# Changes to a minibinder against a NarL/FixJ family response regulator

The target is a DNA-binding NarL/FixJ family response regulator from Hymenobacteraceae.

Target sequence: MQLSIAQIIGKQIAVLDVDGLKVYEKLQESYKPHEKIVLSFEGLRHVTSAFLNAALGRFLLSTPQPEEAKSAIELNGIDNRAILNKVNEIYKLALDPKAREIRENARNQELGIHE

Starting binder sequence: NEEELFEELMEEAGSPEAKDIIEVIYAIQQQVRDYRKFLRIALRRLMIAVARGDYRRAIRLVRIIRIETREFRRNMREGFGILEELLEEAAASQ

Computed backbone of the complex, before any changes:
Amino acid sequence: MQLSIAQIIGKQIAVLDVDGLKVYEKLQESYKPHEKIVLSFEGLRHVTSAFLNAALGRFLLSTPQPEEAKSAIELNGIDNRAILNKVNEIYKLALDPKAREIRENARNQELGIHE
Amino acid sequence: NEEELFEELMEEAGSPEAKDIIEVIYAIQQQVRDYRKFLRIALRRLMIAVARGDYRRAIRLVRIIRIETREFRRNMREGFGILEELLEEAAASQ
């Protein structure tokens, strides 16, 4: 299964949260634990950490087994070190049990912010 | 409001370059709006926790605020960096 970020959002600038949510929704629709998804960054000129968090970060946090979900996604078309660094930081935060606990506590226990 | 202005300006923009620049500005606006809302709530909760002597909760709240503030600073750095790059490209093409 191959998903093109640029095709999903219809443009080369991946900066809006709502566009990140579109990619998140496609990942959710396509995800099967034993099948690979190729997520292509081909054609993107700019990618922000906020976009990646709304797409990849949200997807990994939506599953009880984030390491399995990460292993099901193969990233393609990253030709920019700044983009790769941003993706790696998202993975680090999403897979760190302590960071996950802090974020869950922040939204659900300490602040009562439910959206 | 910001969303209405964004939509209006996206329709008025005469080039793909202008649309990209306007989108980055809009992303920055939304991140500022979200961070201000978060901080207002979090600081109020922090004051209440301190007033009640619940210093464990206060410490957890400060840690959350530091994390969100670090992320906000990163978002601003990235957003304005992209904005400057796009503006330089647009200016050079004239």

All structures and outcomes here are a model's predictions, plausible but untested by experiment.

## D20V/F38M/R45H/R74Y

In the starting baseline, binder D20 forms a salt bridge with target R45, and R74 touches target S49. Binder F38 and R45 rest against target L111, with the arginine also hydrogen bonding to the target backbone at E110 and L111.

Predicted affinity decreases sharply. Y74 still meets target S49, but V20 cannot form the salt bridge, and M38 and H45 lose steady contact. These losses probably add up, and the baseline stays.

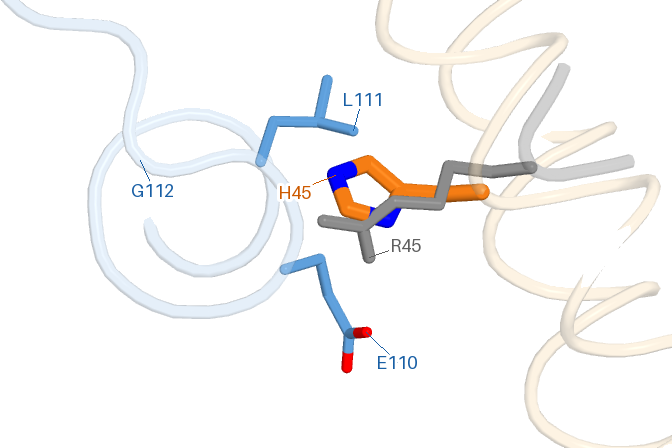
Binder R45H near target E110, L111 and G112, with the old side chain gray, the new one orange and target residues blue. The close-ups each come from a single predicted structure, whose polar contacts are dashed; the text follows the consensus of the predictions, so the two can differ.

## D20Y

Besides pairing with target R45, binder D20 lies against target I13. With tyrosine here, predicted affinity is essentially unchanged, and the change is not kept. Y20 retains target I13, touches target Q12 and hydrogen bonds to its backbone, which may offset the lost salt bridge.

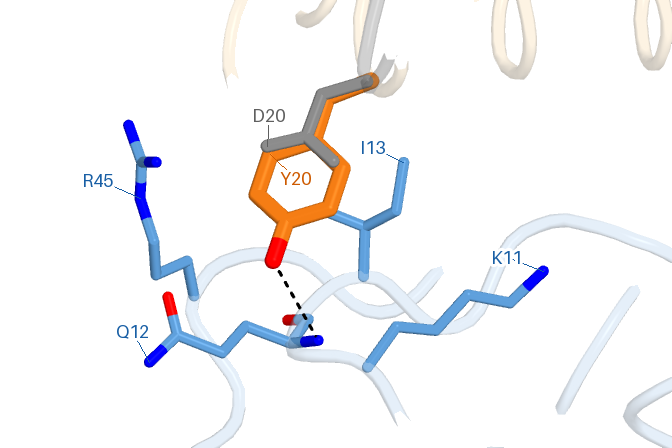
Binder D20Y with target K11, Q12, I13 and R45.

## R74G

Binder R74, in helix 3, leans on target S49. Glycine is predicted to diminish binding, so arginine stays. G74 makes no lasting target contact, and its flexible backbone may also destabilize the helix.

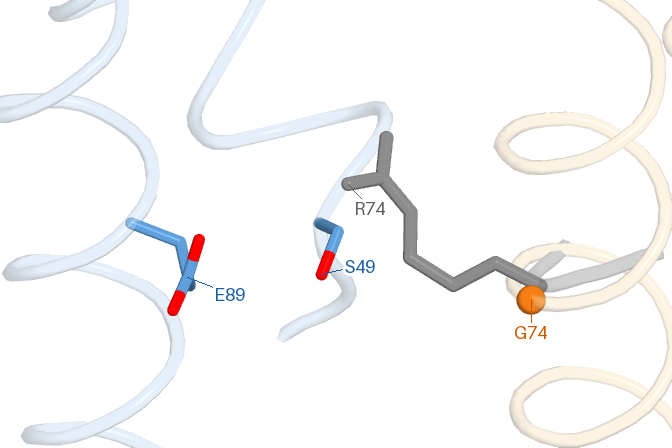
Binder R74G with target S49 and E89.

## Y26N/A27L/I41D/R45M

Binder Y26 grazes target L16, A27 meets target V15, I41 meets target I113, and R45 bonds to the target backbone. This mutant comes out behind in the prediction.

L27 reaches further, adding target T48 and A50, but D41 gives up target I113 and M45 loses the backbone hydrogen bonds. Those losses may outweigh anything the leucine adds.

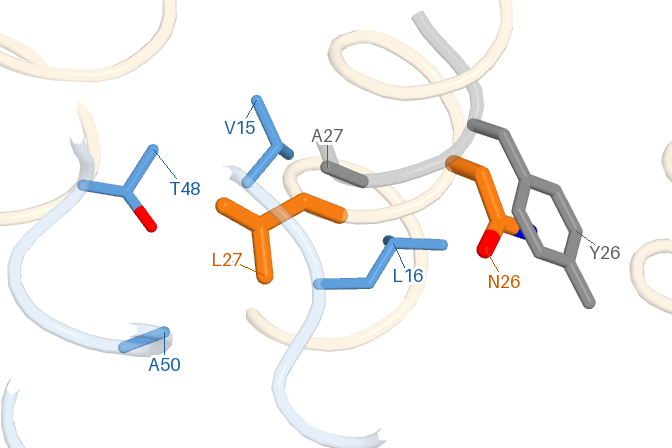
Binder A27L and Y26N with target V15, L16, T48 and A50.

## Q31I/F38L/I41M/E78Q

Binder Q31 brushes target A50, while F38 and I41 contact target L111 and I113, respectively. Binder E78 hydrogen bonds to the side chain and backbone of target S49 and lies against target K86.

Together the changes are expected to reduce affinity. Most contacts survive, including the hydrogen bonds from Q78, so they offer no clear explanation. Losing a negative charge beside target K86 is one possibility.

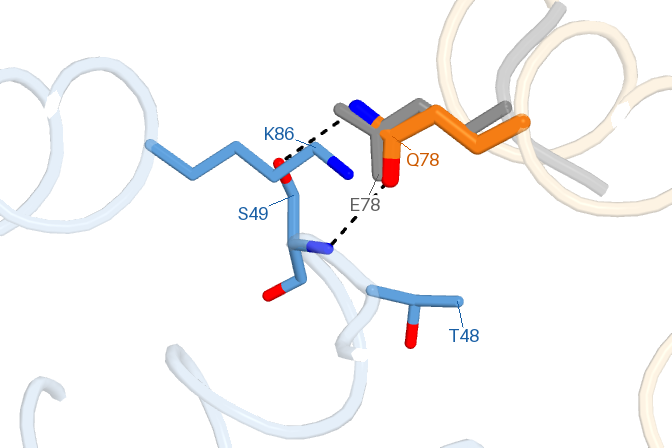
Binder E78Q with target T48, S49 and K86.

## Y26W/R57A/E71R/E78A

Binder R57 pairs with target E110 and E78 bonds to target S49, while Y26 and E71 only skim target L16 and N53. The mutant falls far behind in the prediction.

The model cannot place it reliably, so its contacts are unknown. Alanine can supply neither the salt bridge nor the side-chain hydrogen bonds, which may leave the binder poorly anchored.

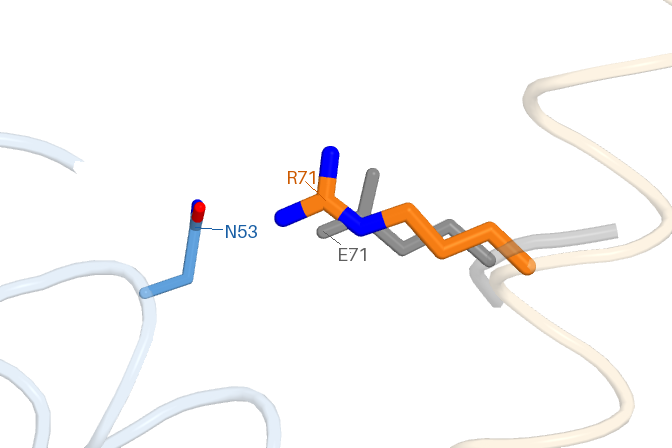
Binder E71R, overlaid on the baseline's pose, with target N53.

## E23R/Q31N/E78S/L86E

Binder E23 forms a salt bridge with target K11, and L86 rests on target H46. Binder Q31 lies at the edge of target A50, and E78 holds target S49. A large decrease in affinity is predicted.

R23 puts a positive charge beside target K11, and S78 loses the bonds to target S49. Either could be costly. Binder E86 gains a salt bridge with target R45, but binder E89 loses its own.

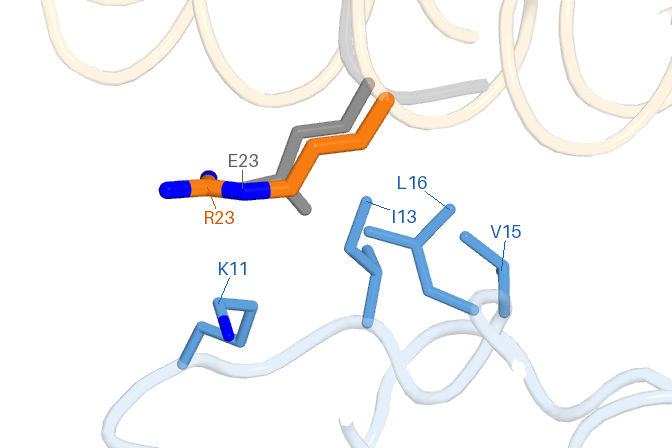
Binder E23R with target K11, I13, V15 and L16.

## D20E/R74L/I82A/E85D

Binder D20 contacts target I13 and R45, R74 meets target S49, and I82 and E85 sit against target H46. Predicted affinity decreases.

E20 and D85 preserve the old contacts, whereas L74 and A82 hardly reach their partners. Looser packing along helix 3 is a likely cause.

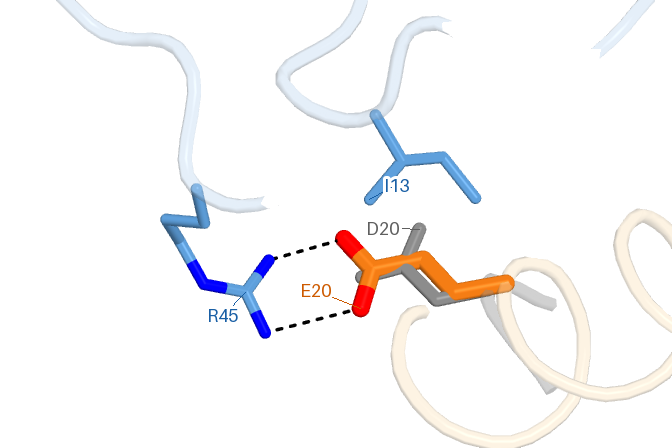
Binder D20E with target I13 and R45.

## A27D/I64V/I67E/E85I

Binder A27 touches target V15, I64 spans target A106 and E110, I67 grazes target I102, and E85 meets target H46. The combination is predicted to diminish binding.

D27 now meets target L16 and E67 presses on target I102, placing charges against nonpolar side chains, probably at a cost. V64 also loses target E110, and binder D20 loses its salt bridge.

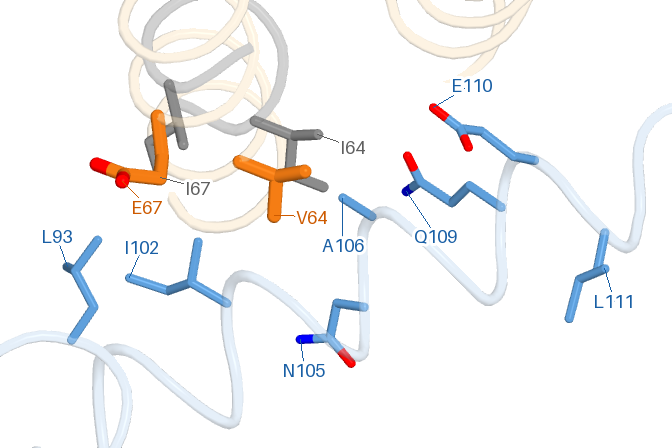
Binder I64V and I67E with target I102, A106, E110 and their neighbors.

## D34H/A42V/I64T/E78D

Binder D34 sits near the like-charged target D17, and A42 brushes target L111. Binder I64 contacts target A106 and E110, and E78 bonds to target S49. These changes are expected to reduce affinity greatly.

D78 keeps the hydrogen bonds and pairs with target K86, but the binder shifts, and its F38 and R45 let go of target L111. The shorter acid may pull the binder out of position, though the other changes could also be responsible.

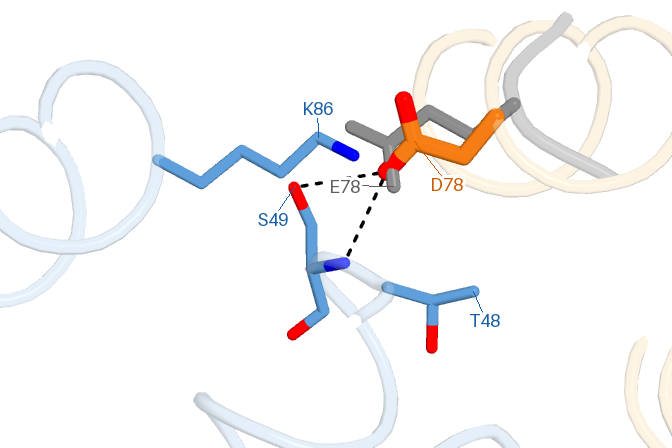
Binder E78D with target T48, S49 and K86.

## D34Y/R45K/I82F/E89D

Binder D34 neighbors target D17, R45 bonds to the backbone of target E110 and L111, I82 touches target H46, and E89 pairs with target R45. In the prediction, this mutant comes out far behind.

Y34 finds target I113, and F82 spreads across target H46, V47 and T48. However, D89 loses the salt bridge and K45 the hydrogen bond to target L111. The added aromatic contact apparently cannot compensate.

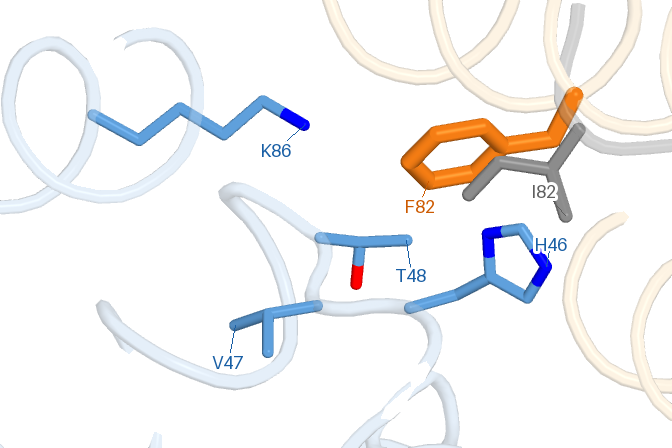
Binder I82F with target H46, V47, T48 and K86.

## R60N/R74I/E78Y/E85T

Binder R60 pairs with target E110, R74 and E78 meet target S49, and E85 touches target H46. Predicted affinity decreases steeply.

No dependable arrangement of the complex emerges. A bulky tyrosine may fit poorly at the polar site around target S49, but its effect cannot be separated from the others.

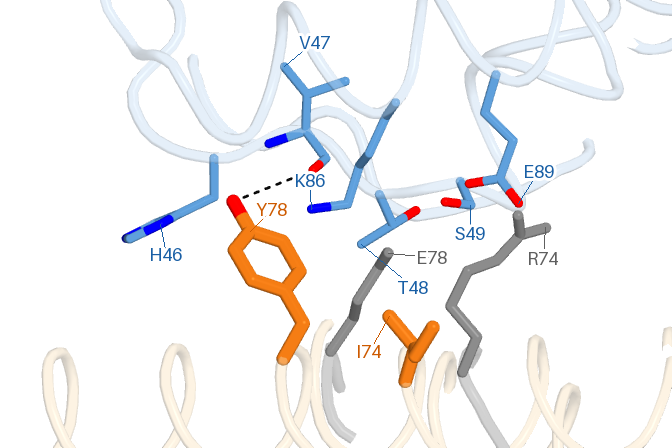
Binder E78Y and R74I with target H46, V47, T48, S49, K86 and E89.

## E23F

Binder E23 has mixed surroundings, attracted to target K11 but close to the negative target D19. Phenylalanine is expected to reduce affinity, leaving the starting design as the baseline.

F23 contacts target K11, V15 and L16, while binder A27 loses target V15. The rigid ring may crowd out its neighbor without repaying the lost salt bridge.

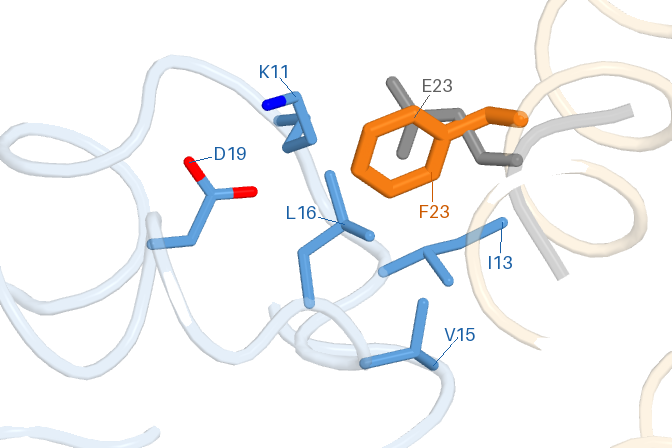
Binder E23F with target K11, I13, V15, L16 and D19.

## E23I

The same binder glutamate, beside target K11 and D19, now becomes isoleucine. Predicted affinity increases, and this mutant becomes the baseline.

I23 nestles against target K11, I13 and L16, binder Y26 settles onto target L16, and A27 keeps target V15. Phenylalanine also removes the repulsion from target D19, so shape probably makes the difference: a compact, branched side chain seems to fit this largely nonpolar patch without displacing its neighbors.

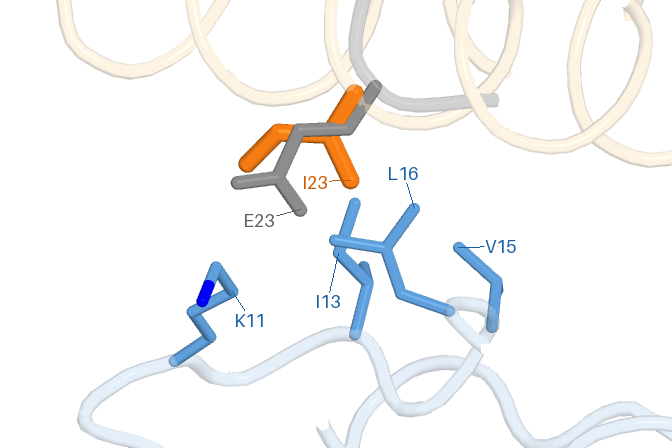
Binder E23I with target K11, I13, V15 and L16.

## P16Q/Q30R/E68R/G79L

None of binder P16, Q30, E68 or G79 contacts the target consistently. Changing them together is predicted to boost binding, and all four changes join E23I in the baseline.

R30 forms a salt bridge with target D17, L79 lightly touches target V15 and T48, and Q16 and R68 make no stable contact. The new charge pair may help, as may replacing proline and glycine with residues better suited to helices. This mutant cannot distinguish those explanations.

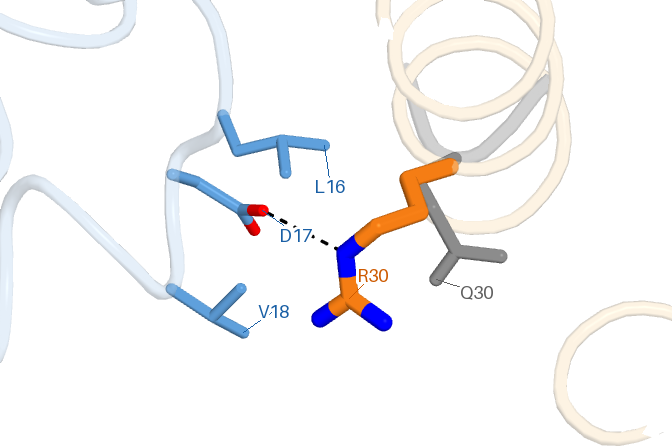
Binder Q30R with target L16, D17 and V18.

## R30A

Binder R30 pairs with target D17 in the baseline. Alanine comes out about level in the prediction, and R30 is retained.

A30 loses the contact, but binder Q31 now hydrogen bonds to target D17 and L79 closes onto target V15. The salt bridge therefore appears dispensable, either because it contributes little or because these contacts replace it.

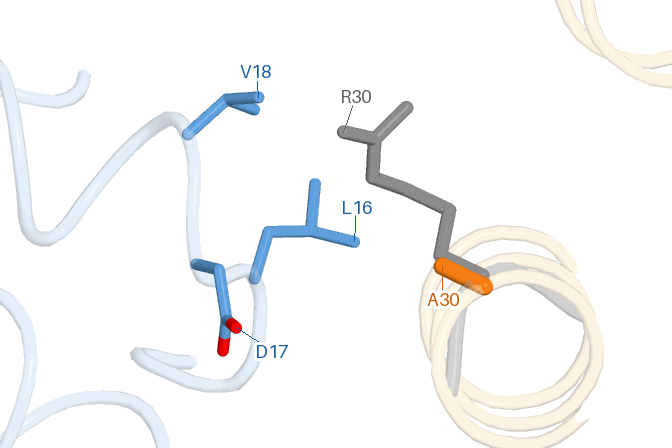
Binder R30A with target L16, D17 and V18.

## The final design and what the target wants

The best design carries P16Q/E23I/Q30R/E68R/G79L and comes out far ahead of the start in the prediction, with a confidently modelled interface.

Final binder sequence: NEEELFEELMEEAGSQEAKDIIIVIYAIQRQVRDYRKFLRIALRRLMIAVARGDYRRAIRLVRIIRIRTREFRRNMRELFGILEELLEEAAASQ

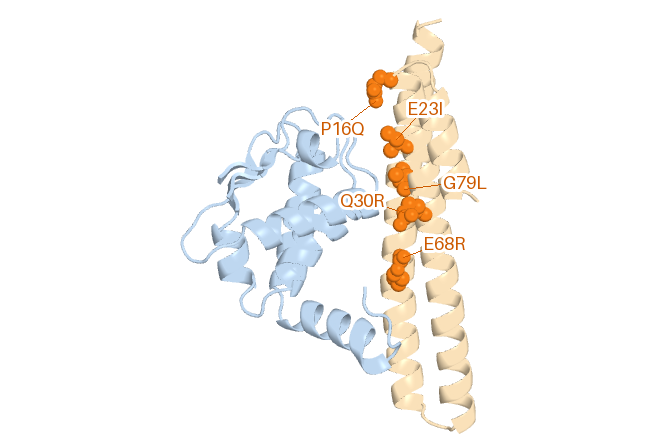
The whole final complex, with the target pale blue, the binder pale orange and side chains that differ from the start as orange spheres.

On binder helix 2, the predictions favor nonpolar contact with target I13, V15 and L16. Isoleucine at position 23 is the best-supported choice, accompanied by Y26 and A27. Binder I41, I64 and I67 add nonpolar contact with target I113, A106 and I102, respectively. Q16, R30, R68 and L79 are favored as a group, although position 30 tolerates alanine.

On helix 3, the favored designs keep E78 hydrogen bonded to target S49 with R74 alongside, I82 against target H46, and E89 paired with target R45. Binder D20 shares that arginine but tolerates tyrosine. Every mutant that alters binder E78 or R45 falls behind in the prediction, though neither is changed alone, and binder R45 is not among the final interface contacts.

The predictions argue directly against phenylalanine at binder position 23 and glycine at 74. More tentatively, the combined changes argue against placing acids on the target's nonpolar patches, putting a positive charge beside target K11, or shortening the side chains that reach target R45, H46 and S49.